A nanobody against a DsrE family protein

The surface this nanobody covers on its target, a DsrE family protein from Acidithiobacillus, is made of helices and loops, with leucines and a tryptophan lying among charged side chains. Every structure and outcome here is computed by prediction, and none is measured in an assay.

Target sequence: MHWTILIKSHPDAHGNPVLQGLRVAAAACADGVEISLFLAEEAALLALHTEALSERQRVHHDLMAEIQELGVAIHVIGFEWLQEAKGQTLRPGIQIASMKTLVRQMKLSDQVITL

Starting nanobody: QVQLVESGGGLVQAGGSLRLSCAASGNLGRVAIVGWYRQTPGSQRELVATILRSGNEFAGNTNYVDSVKGRFTISGDNAKNTVYLQMSSLKPEDTAVYYCNLKKLNLARFSSTEYWGQGTQVTVSS

Here is the predicted structure of the unmutated complex.
């Protein structure tokens, strides 16, 4: 069973949808579900190589690290623009992916969750 | 519809310090890169330092041109929407007009809107 989780929300968005998506990924992985996790739009900020600025952001990064330790690849879409045009550095362990890769994974998935 | 107002420039002796301020107002967006550029007559504006703004907070994501690393520090005050450039160990070659710049980012479209302040003169005498 394979799920694609696409997170697009800003890390500081009301209701903490980033946290919701990361917790679903962790719980599903623990239940034996294969996870493809994609960060896009404002959630691409989670892929920045920086220290957390707040307790919320620290929890996001800690859970991302936990998910990666479980063998889940974390992908980011569109980070090339931030990296090449805006001088931002990619967080180690995150993979730059294309929209084509996202669509392919969505087509192969039993569930697609967008946040 | 962003306004940027610089202050803090002036004349200082070599080895001295200054702190520049850039007060930002208007719709700054959910993601922006804010920073300082400098220009001498006959040259293009040169990047000095940038800081990322995400939500209503200035992030720790800073970048500096090599010639100012270790001497200049960029920071922000979230409550005032103000970016600072603390300049230390100033050299005559730091003499320039310093401009505040804000790039409002659209991460869905990979585009930005750029805003500039009017500039503040920094003069470093030997």
């Amino acid at each position: 069973m394979h799920w694609t989780i696409l997170i697009k929300s800003h890390p500081d968005a009301h209701g903490n949808p980033v946290l919701q998506g990361l917790r679903v990924a962790a719980a599903a992985c623990a239940d034996g579900v294969e996870i493809s996790l994609f960060l896009a739009e404002e959630a691409a900020l989670l892929a920045l190589h920086t220290e957390a600025l707040s307790e919320r952001q620290r929890v996001h990064h800690d859970l991302m690290a936990e998910i990666q330790e479980l063998g889940v690849a974390i992908h980011v879409i569109g980070f090339e623009w931030l990296q090449e045009a805006k001088g931002q550095t990619l967080r180690p362990g995150i993979q730059i992916a294309s929209m084509k890769t996202l669509v392919r994974q969505m087509k192969l998935s039993d569930q697609v969750i967008t946040l | 519809q962003v306004q940027l107002v610089e202050s803090g420039g002036g004349l200082v002796q070599a080895g001295g310090s200054l702190r520049l301020s850039c007060a930002a107002s208007g719709n700054l967006g959910r993601v922006a890169i804010v920073g300082w550029y400098r220009q001498t007559p006959g040259s293009q504006r040169e990047l000095v330092a940038t800081i990322l703004r995400s939500g209503n907070e200035f992030a720790g994501n800073t970048n500096y041109v090599d010639s100012v690393k270790g001497r200049f520090t960029i920071s922000g005050d979230n409550a005032k929407n103000t970016v600072y450039l603390q300049m230390s160990s100033l050299k005559p070659e730091d003499t320039a007009v310093y401009y505040c710049n804000l790039k409002k980012l659209n991460l869905a479209r990979f585009s930005s809107t750029e805003y500039w302040g009017q500039g503040t003169q920094v003069t470093v005498s030997s």

Numbering runs sequentially along each chain, without an antibody scheme. At the start, Leu107 in the binder's CDR3 loop rests against target Glu41, Glu42, Leu45, Trp81 and Leu82, while binder Leu105 and Phe110 also meet Trp81. Arg30 in CDR1 forms a salt bridge with target Glu42, and Ser54 in CDR2 hydrogen-bonds to target His10. Each variant is compared with the working design, the best so far.

1. Suppose A32S, A108R and F110L enter the binder. What happens to binding? Prediction: It probably weakens. Binder residue 32 has no lasting contact in either form, and Arg108 meets target Glu41 without a salt bridge. Leu110 still touches target Trp81 but loses phenylalanine's backbone hydrogen bond to it and the contact with Gly78. The binder shifts, giving up packing on target Lys86.

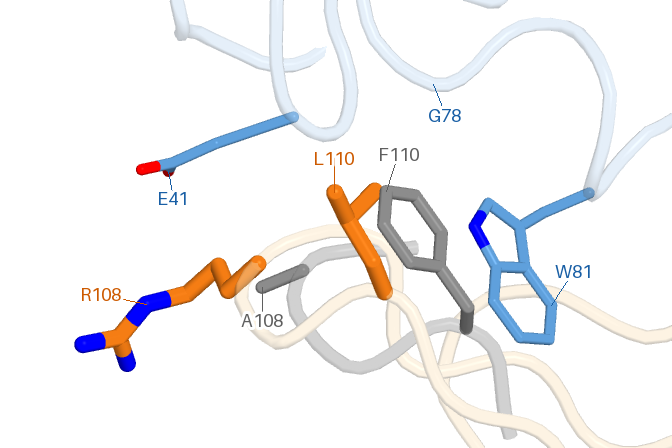
F110L and A108R beside target Glu41, Gly78 and Trp81, with old side chains gray, new ones orange and target residues blue. In every panel, a dashed line is a polar contact in that particular model; only those that persist from model to model count as bonds in the text.

2. Does the variant with K103A, A108R and F110L bind more tightly or more loosely? Prediction: More tightly, and it becomes the working design. Binder Arg108 now forms a salt bridge with target Glu41, and Leu110 keeps phenylalanine's contacts. Binder Glu114 also pairs with target Lys86. Since the previous variant shares the other replacements, the difference lies in adding K103A or omitting A32S. Removing a positive charge near Lys86 plausibly eases repulsion.

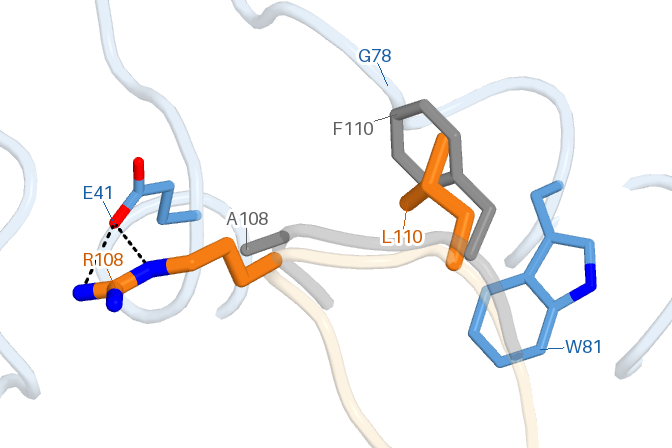
F110L and A108R with target Glu41, Gly78 and Trp81.

3. How would you describe the impact of A59G, L107I and E114K? Prediction: Strongly negative. The binder can no longer be placed reliably. Lys114 puts a like charge where glutamate pairs with target Lys86, and isoleucine, branching nearer the backbone, may fit the site of binder Leu107 poorly. Either could contribute.

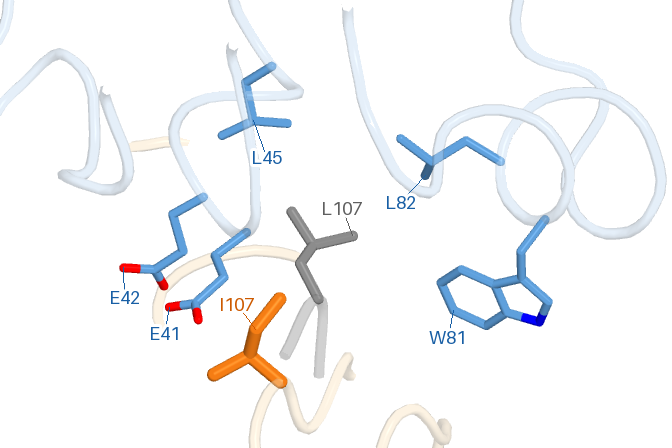
L107I, overlaid on the earlier pose, with target Glu41, Glu42, Leu45, Trp81 and Leu82.

4. Is binding preserved with A59M, K104L and L110S? Prediction: Preserved and improved, so all three carry forward. In CDR2, Met59 reaches target Gln57, whereas alanine only grazes target Thr50 and Ala52. Binder Ser110 gives up target Gly78 but hydrogen-bonds to Trp81, and residue 104 makes no stable contact. Binder Leu52 settles against target Leu45 and Leu48, though Leu107 leaves Trp81. The added CDR2 packing may outweigh the losses.

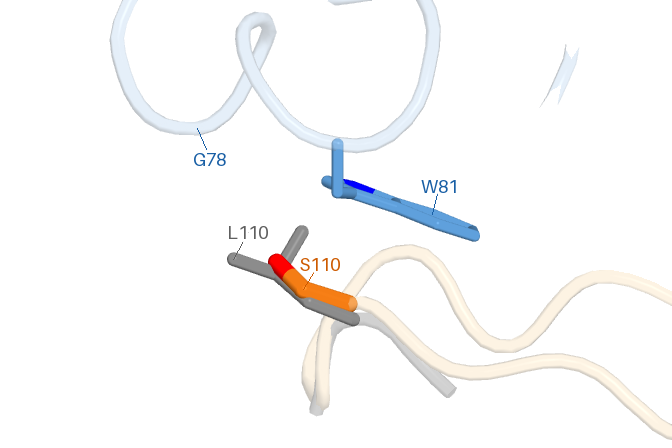
L110S beside target Gly78 and Trp81.

5. Suppose we introduce L105M, L107R and R108K. What follows? Prediction: Binding likely weakens sharply, and no dependable pose emerges. Arginine at binder 107 might seem suited to target Glu41 and Glu42, but leucine there also covers Leu45 and Leu82, where burying a charge could be costly. The accompanying replacements may also disturb contacts with target Trp81 and Glu41.

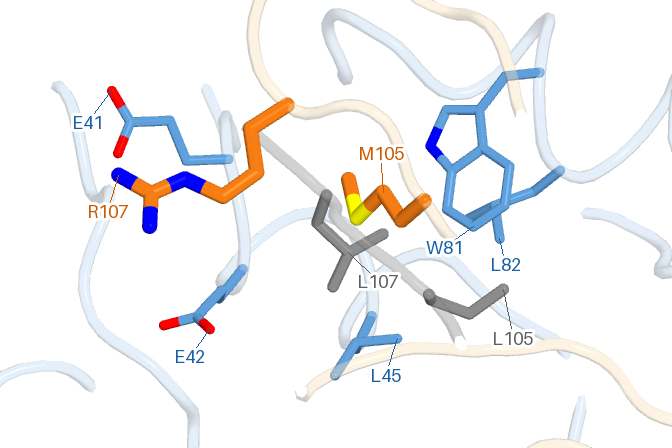
L107R and L105M with target Glu41, Glu42, Leu45, Trp81 and Leu82.

6. Would you expect tighter or looser binding from R53Y and N56G? Prediction: Tighter, and both join the working design. Neither CDR2 position touches the target consistently, before or after, so the contacts do not explain the gain. Glycine might let the loop bend more comfortably.

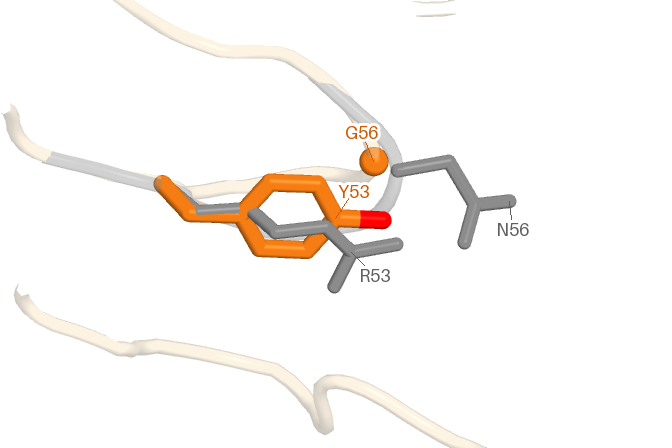
R53Y and N56G, with no target residue near enough to draw.

7. What impact do R108F and S111Q have? Prediction: A large negative one, with the binder's placement uncertain. In the working design, Arg108 forms salt bridges with target Glu41 and Glu42, while Ser111 only brushes target Trp81. A bulky nonpolar ring probably suits that acidic patch badly, though its effect is not isolated.

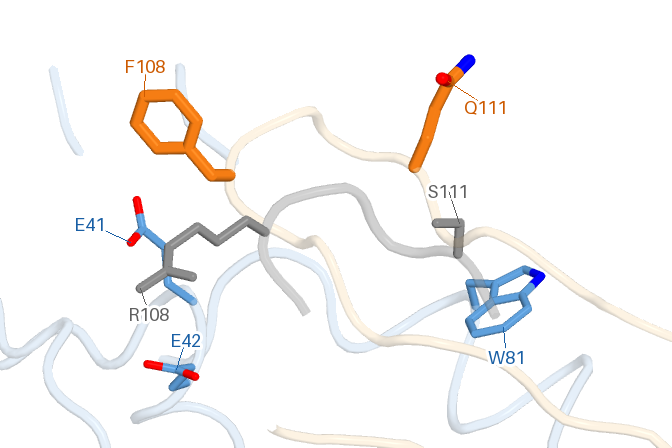
R108F and S111Q near target Glu41, Glu42 and Trp81.

8. Does binding hold with I33A, S110L and S111G? Prediction: No, it falls greatly. In CDR1, Ala33 keeps target Lys86 but lacks isoleucine's reach to Gln88, and binder Glu57 loses its salt bridge with target Arg56. Leu110 regains the contacts it has in an earlier working design, so suspicion falls more on the shortened residue 33 or a loop loosened by Gly111.

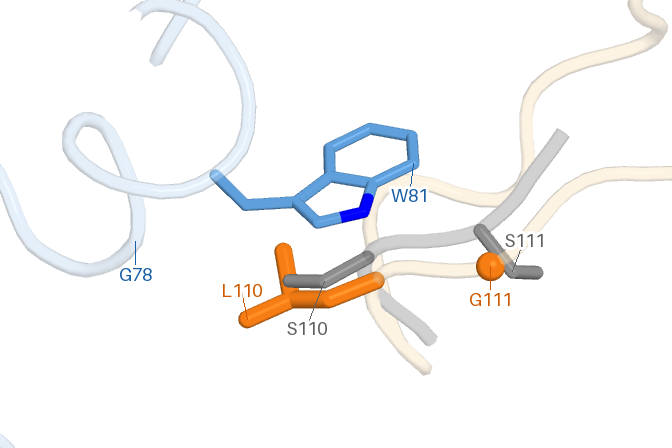
S110L and S111G beside target Gly78 and Trp81.

9. Suppose the binder takes I33L, L52N and L105P. What happens? Prediction: Binding probably becomes much weaker, without a trustworthy pose. All three are packing positions: Ile33 meets target Lys86 and Gln88, Leu52 meets target Leu45 and Leu48, and Leu105 meets target Trp81. Polar asparagine is a poor partner for leucines, and proline may distort CDR3.

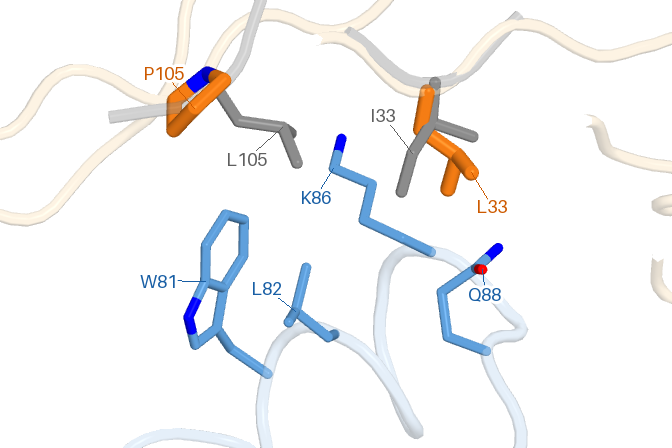
I33L and L105P, overlaid on the earlier pose, with target Trp81, Leu82, Lys86 and Gln88.

10. Is binding tighter or looser with L52F, N106Q and S111V? Prediction: Much looser. Binder Phe52 keeps target Leu48 but trades Leu45 for Gln88. The pose moves, and CDR2 loses contacts with target His10, Arg56 and Gln57. Binder residues 106 and 111 scarcely touch the target beforehand, so the larger ring is a plausible cause.

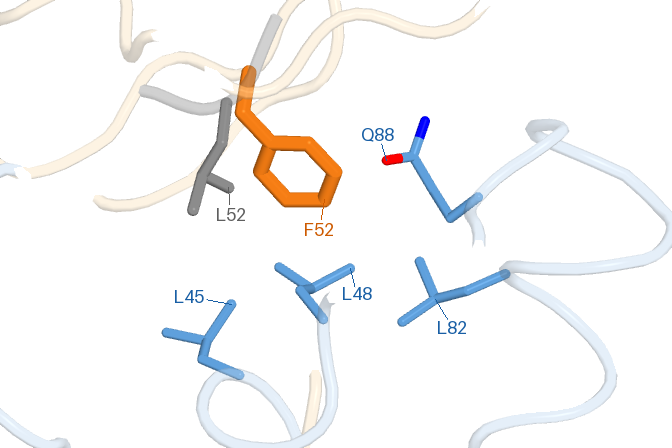
L52F among target Leu45, Leu48, Leu82 and Gln88.

11. How would you judge S54V, L107V and S110G? Prediction: Strongly negative, leaving no reliable arrangement of the complex. The binder loses the serine hydroxyls at positions that hydrogen-bond to target His10 and Trp81. Valine may also be too short to fill the space of binder Leu107.

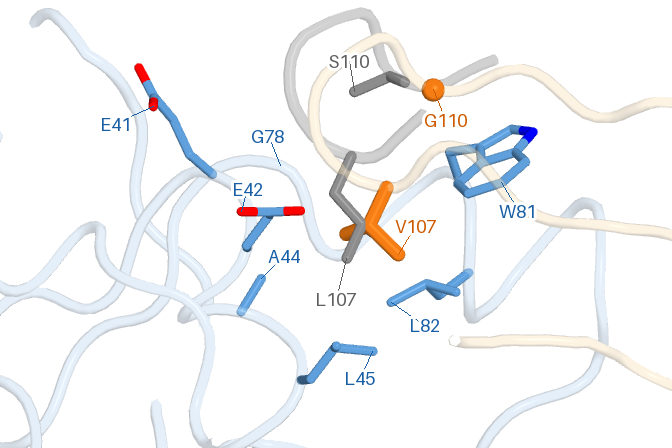
L107V and S110G with target residues including Glu41, Leu45, Trp81 and Leu82.

12. Is binding maintained with R30L and L107Y? Prediction: No, it is greatly reduced, and the pose is unresolved. Leucine cannot reproduce the salt bridge from binder Arg30 to target Glu42, and tyrosine may be too bulky between target Leu45 and Leu82. This variant cannot separate the two.

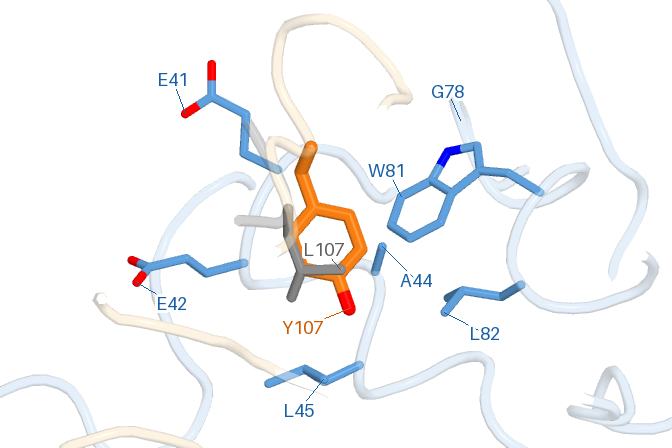
L107Y with target residues including Glu42, Leu45, Trp81 and Leu82.

13. Suppose R30Y and S111V are introduced. What changes? Prediction: Probably little, and the working design stays. Binder Tyr30 gives up the salt bridge to target Glu42 but adds a hydrogen bond to His10, perhaps in compensation. Val111, like serine, only skims target Trp81. This tolerance points toward L107Y in variant 12 and away from S111V in variant 10.

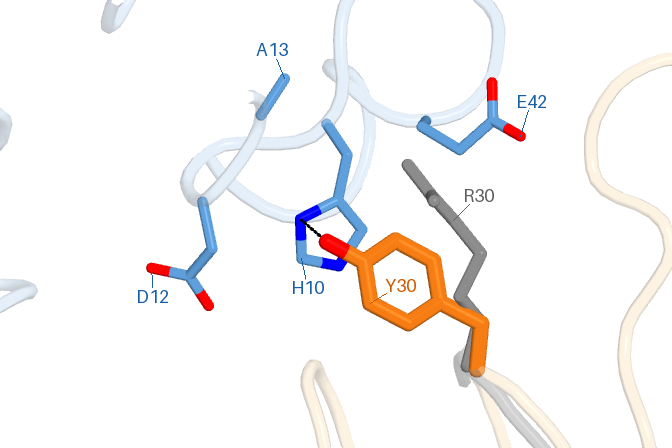
R30Y beside target His10, Asp12, Ala13 and Glu42.

14. Do S54A, M59A and A103E tighten or loosen binding? Prediction: They loosen it greatly. Binder Glu103 gains a salt bridge with target Lys86, but the alanines lose the hydrogen bond to target His10 and the packing on Gln57. Binder Leu52 also leaves target Leu48. The new charge pair and new framework hydrogen bonds apparently cannot repay these losses.

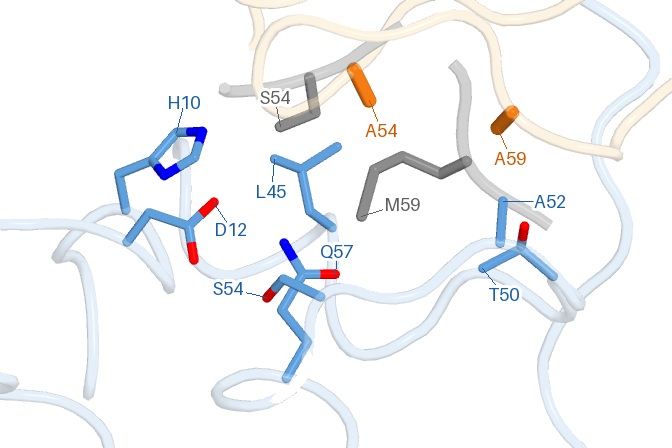
S54A and M59A with target residues including His10, Leu45, Thr50 and Gln57.

15. What is the impact of S54A, R108S and S110L? Prediction: Most likely negligible, and they are not kept. Binder Ala54 loses its hydrogen bond to target His10, though Arg30 gains a backbone one there. Ser108 hydrogen-bonds to target Glu41 in place of the salt bridges, and Leu110 lies against target Gly78 and Trp81. Neither binder Ser54 nor Arg108 seems indispensable in this company.

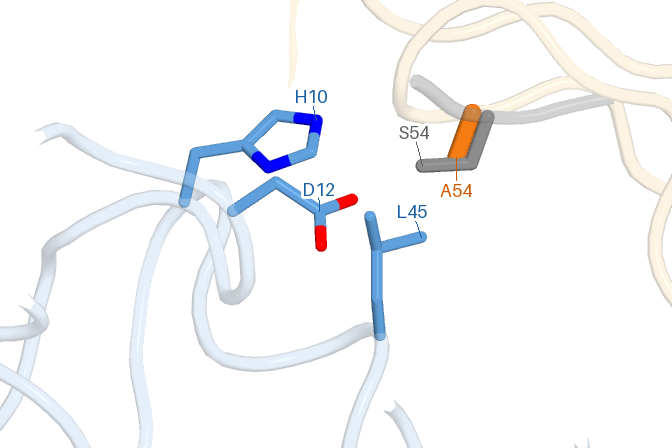
S54A near target His10, Asp12 and Leu45.

16. Is binding preserved with A103V and S110P? Prediction: Yes, essentially, so the working design stands. Binder residue 103 moves from target Lys86 to Glu84 and Ala85, while Pro110 rests on target Trp81 without serine's hydrogen bond. Packing gained and lost elsewhere appears to balance.

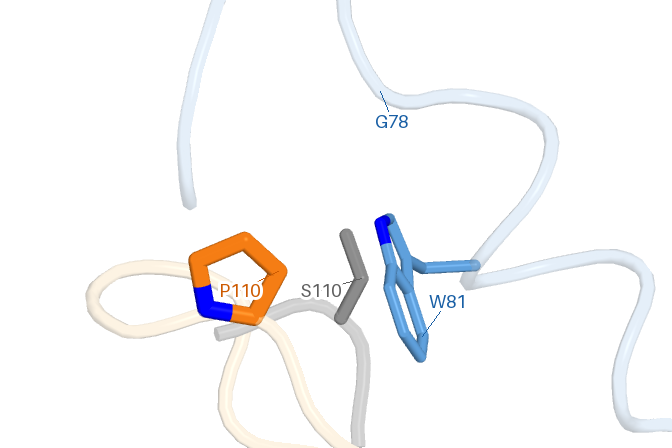
S110P beside target Gly78 and Trp81.

17. Suppose we make L107G and S110T. What happens to binding? Prediction: It probably drops steeply, with no credible placement of the binder. Threonine retains a hydroxyl at a position that accepts several side chains. The likelier cause is glycine, which removes the side chain lying against target Glu41, Glu42, Leu45 and Leu82.

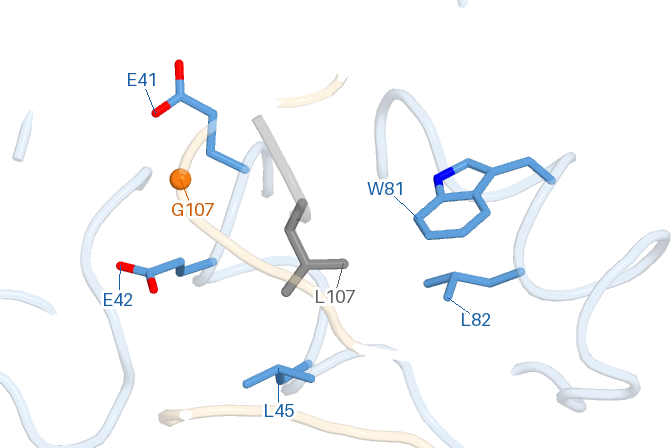
L107G, overlaid on the earlier pose, with target Glu41, Glu42, Leu45, Trp81 and Leu82.

The best design overall is variant 6, which has a confidently modelled interface and is predicted to bind far better than the start. It carries R53Y, N56G, A59M, K103A, K104L, A108R and F110S.

Final sequence: QVQLVESGGGLVQAGGSLRLSCAASGNLGRVAIVGWYRQTPGSQRELVATILYSGGEFMGNTNYVDSVKGRFTISGDNAKNTVYLQMSSLKPEDTAVYYCNLALLNLRRSSSTEYWGQGTQVTVSS

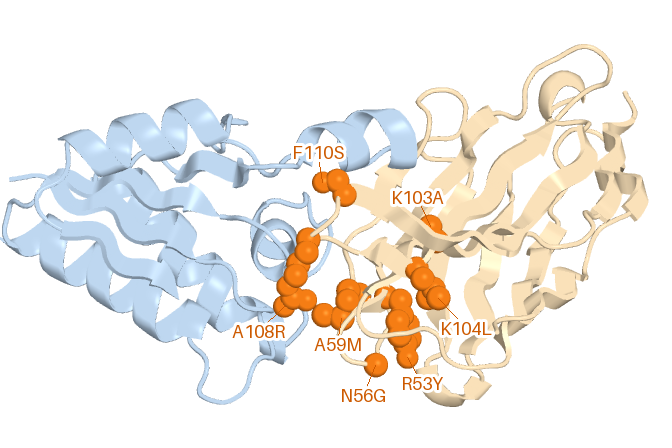
The final complex, with the target pale blue, the binder pale orange and side chains that differ from the start as orange spheres.

What, then, does this target want? The predictions favor leucine at binder 107, against target Leu45 and Leu82. Variants with isoleucine, valine, glycine, tyrosine or arginine there all fare far worse, although each carries other replacements. At binder 108 they favor arginine facing target Glu41 and Glu42, with serine tolerated. Near target Lys86 they favor a small neutral residue at binder 103 and glutamate at 114.

Around this core, the predictions favor nonpolar packing from binder Ile33, Leu52, Met59 and Leu105, and they favor Tyr53 with Gly56 for reasons the contacts leave open. Binder 110 is more forgiving, accepting serine, leucine or proline against target Trp81 in suitable combinations, and binder 30 accepts arginine or tyrosine. The changes to avoid, as far as combined replacements can show, are reshaping binder Leu107, Ile33 or Leu52, putting a nonpolar ring beside the target's glutamates, and placing positive charge near its Lys86.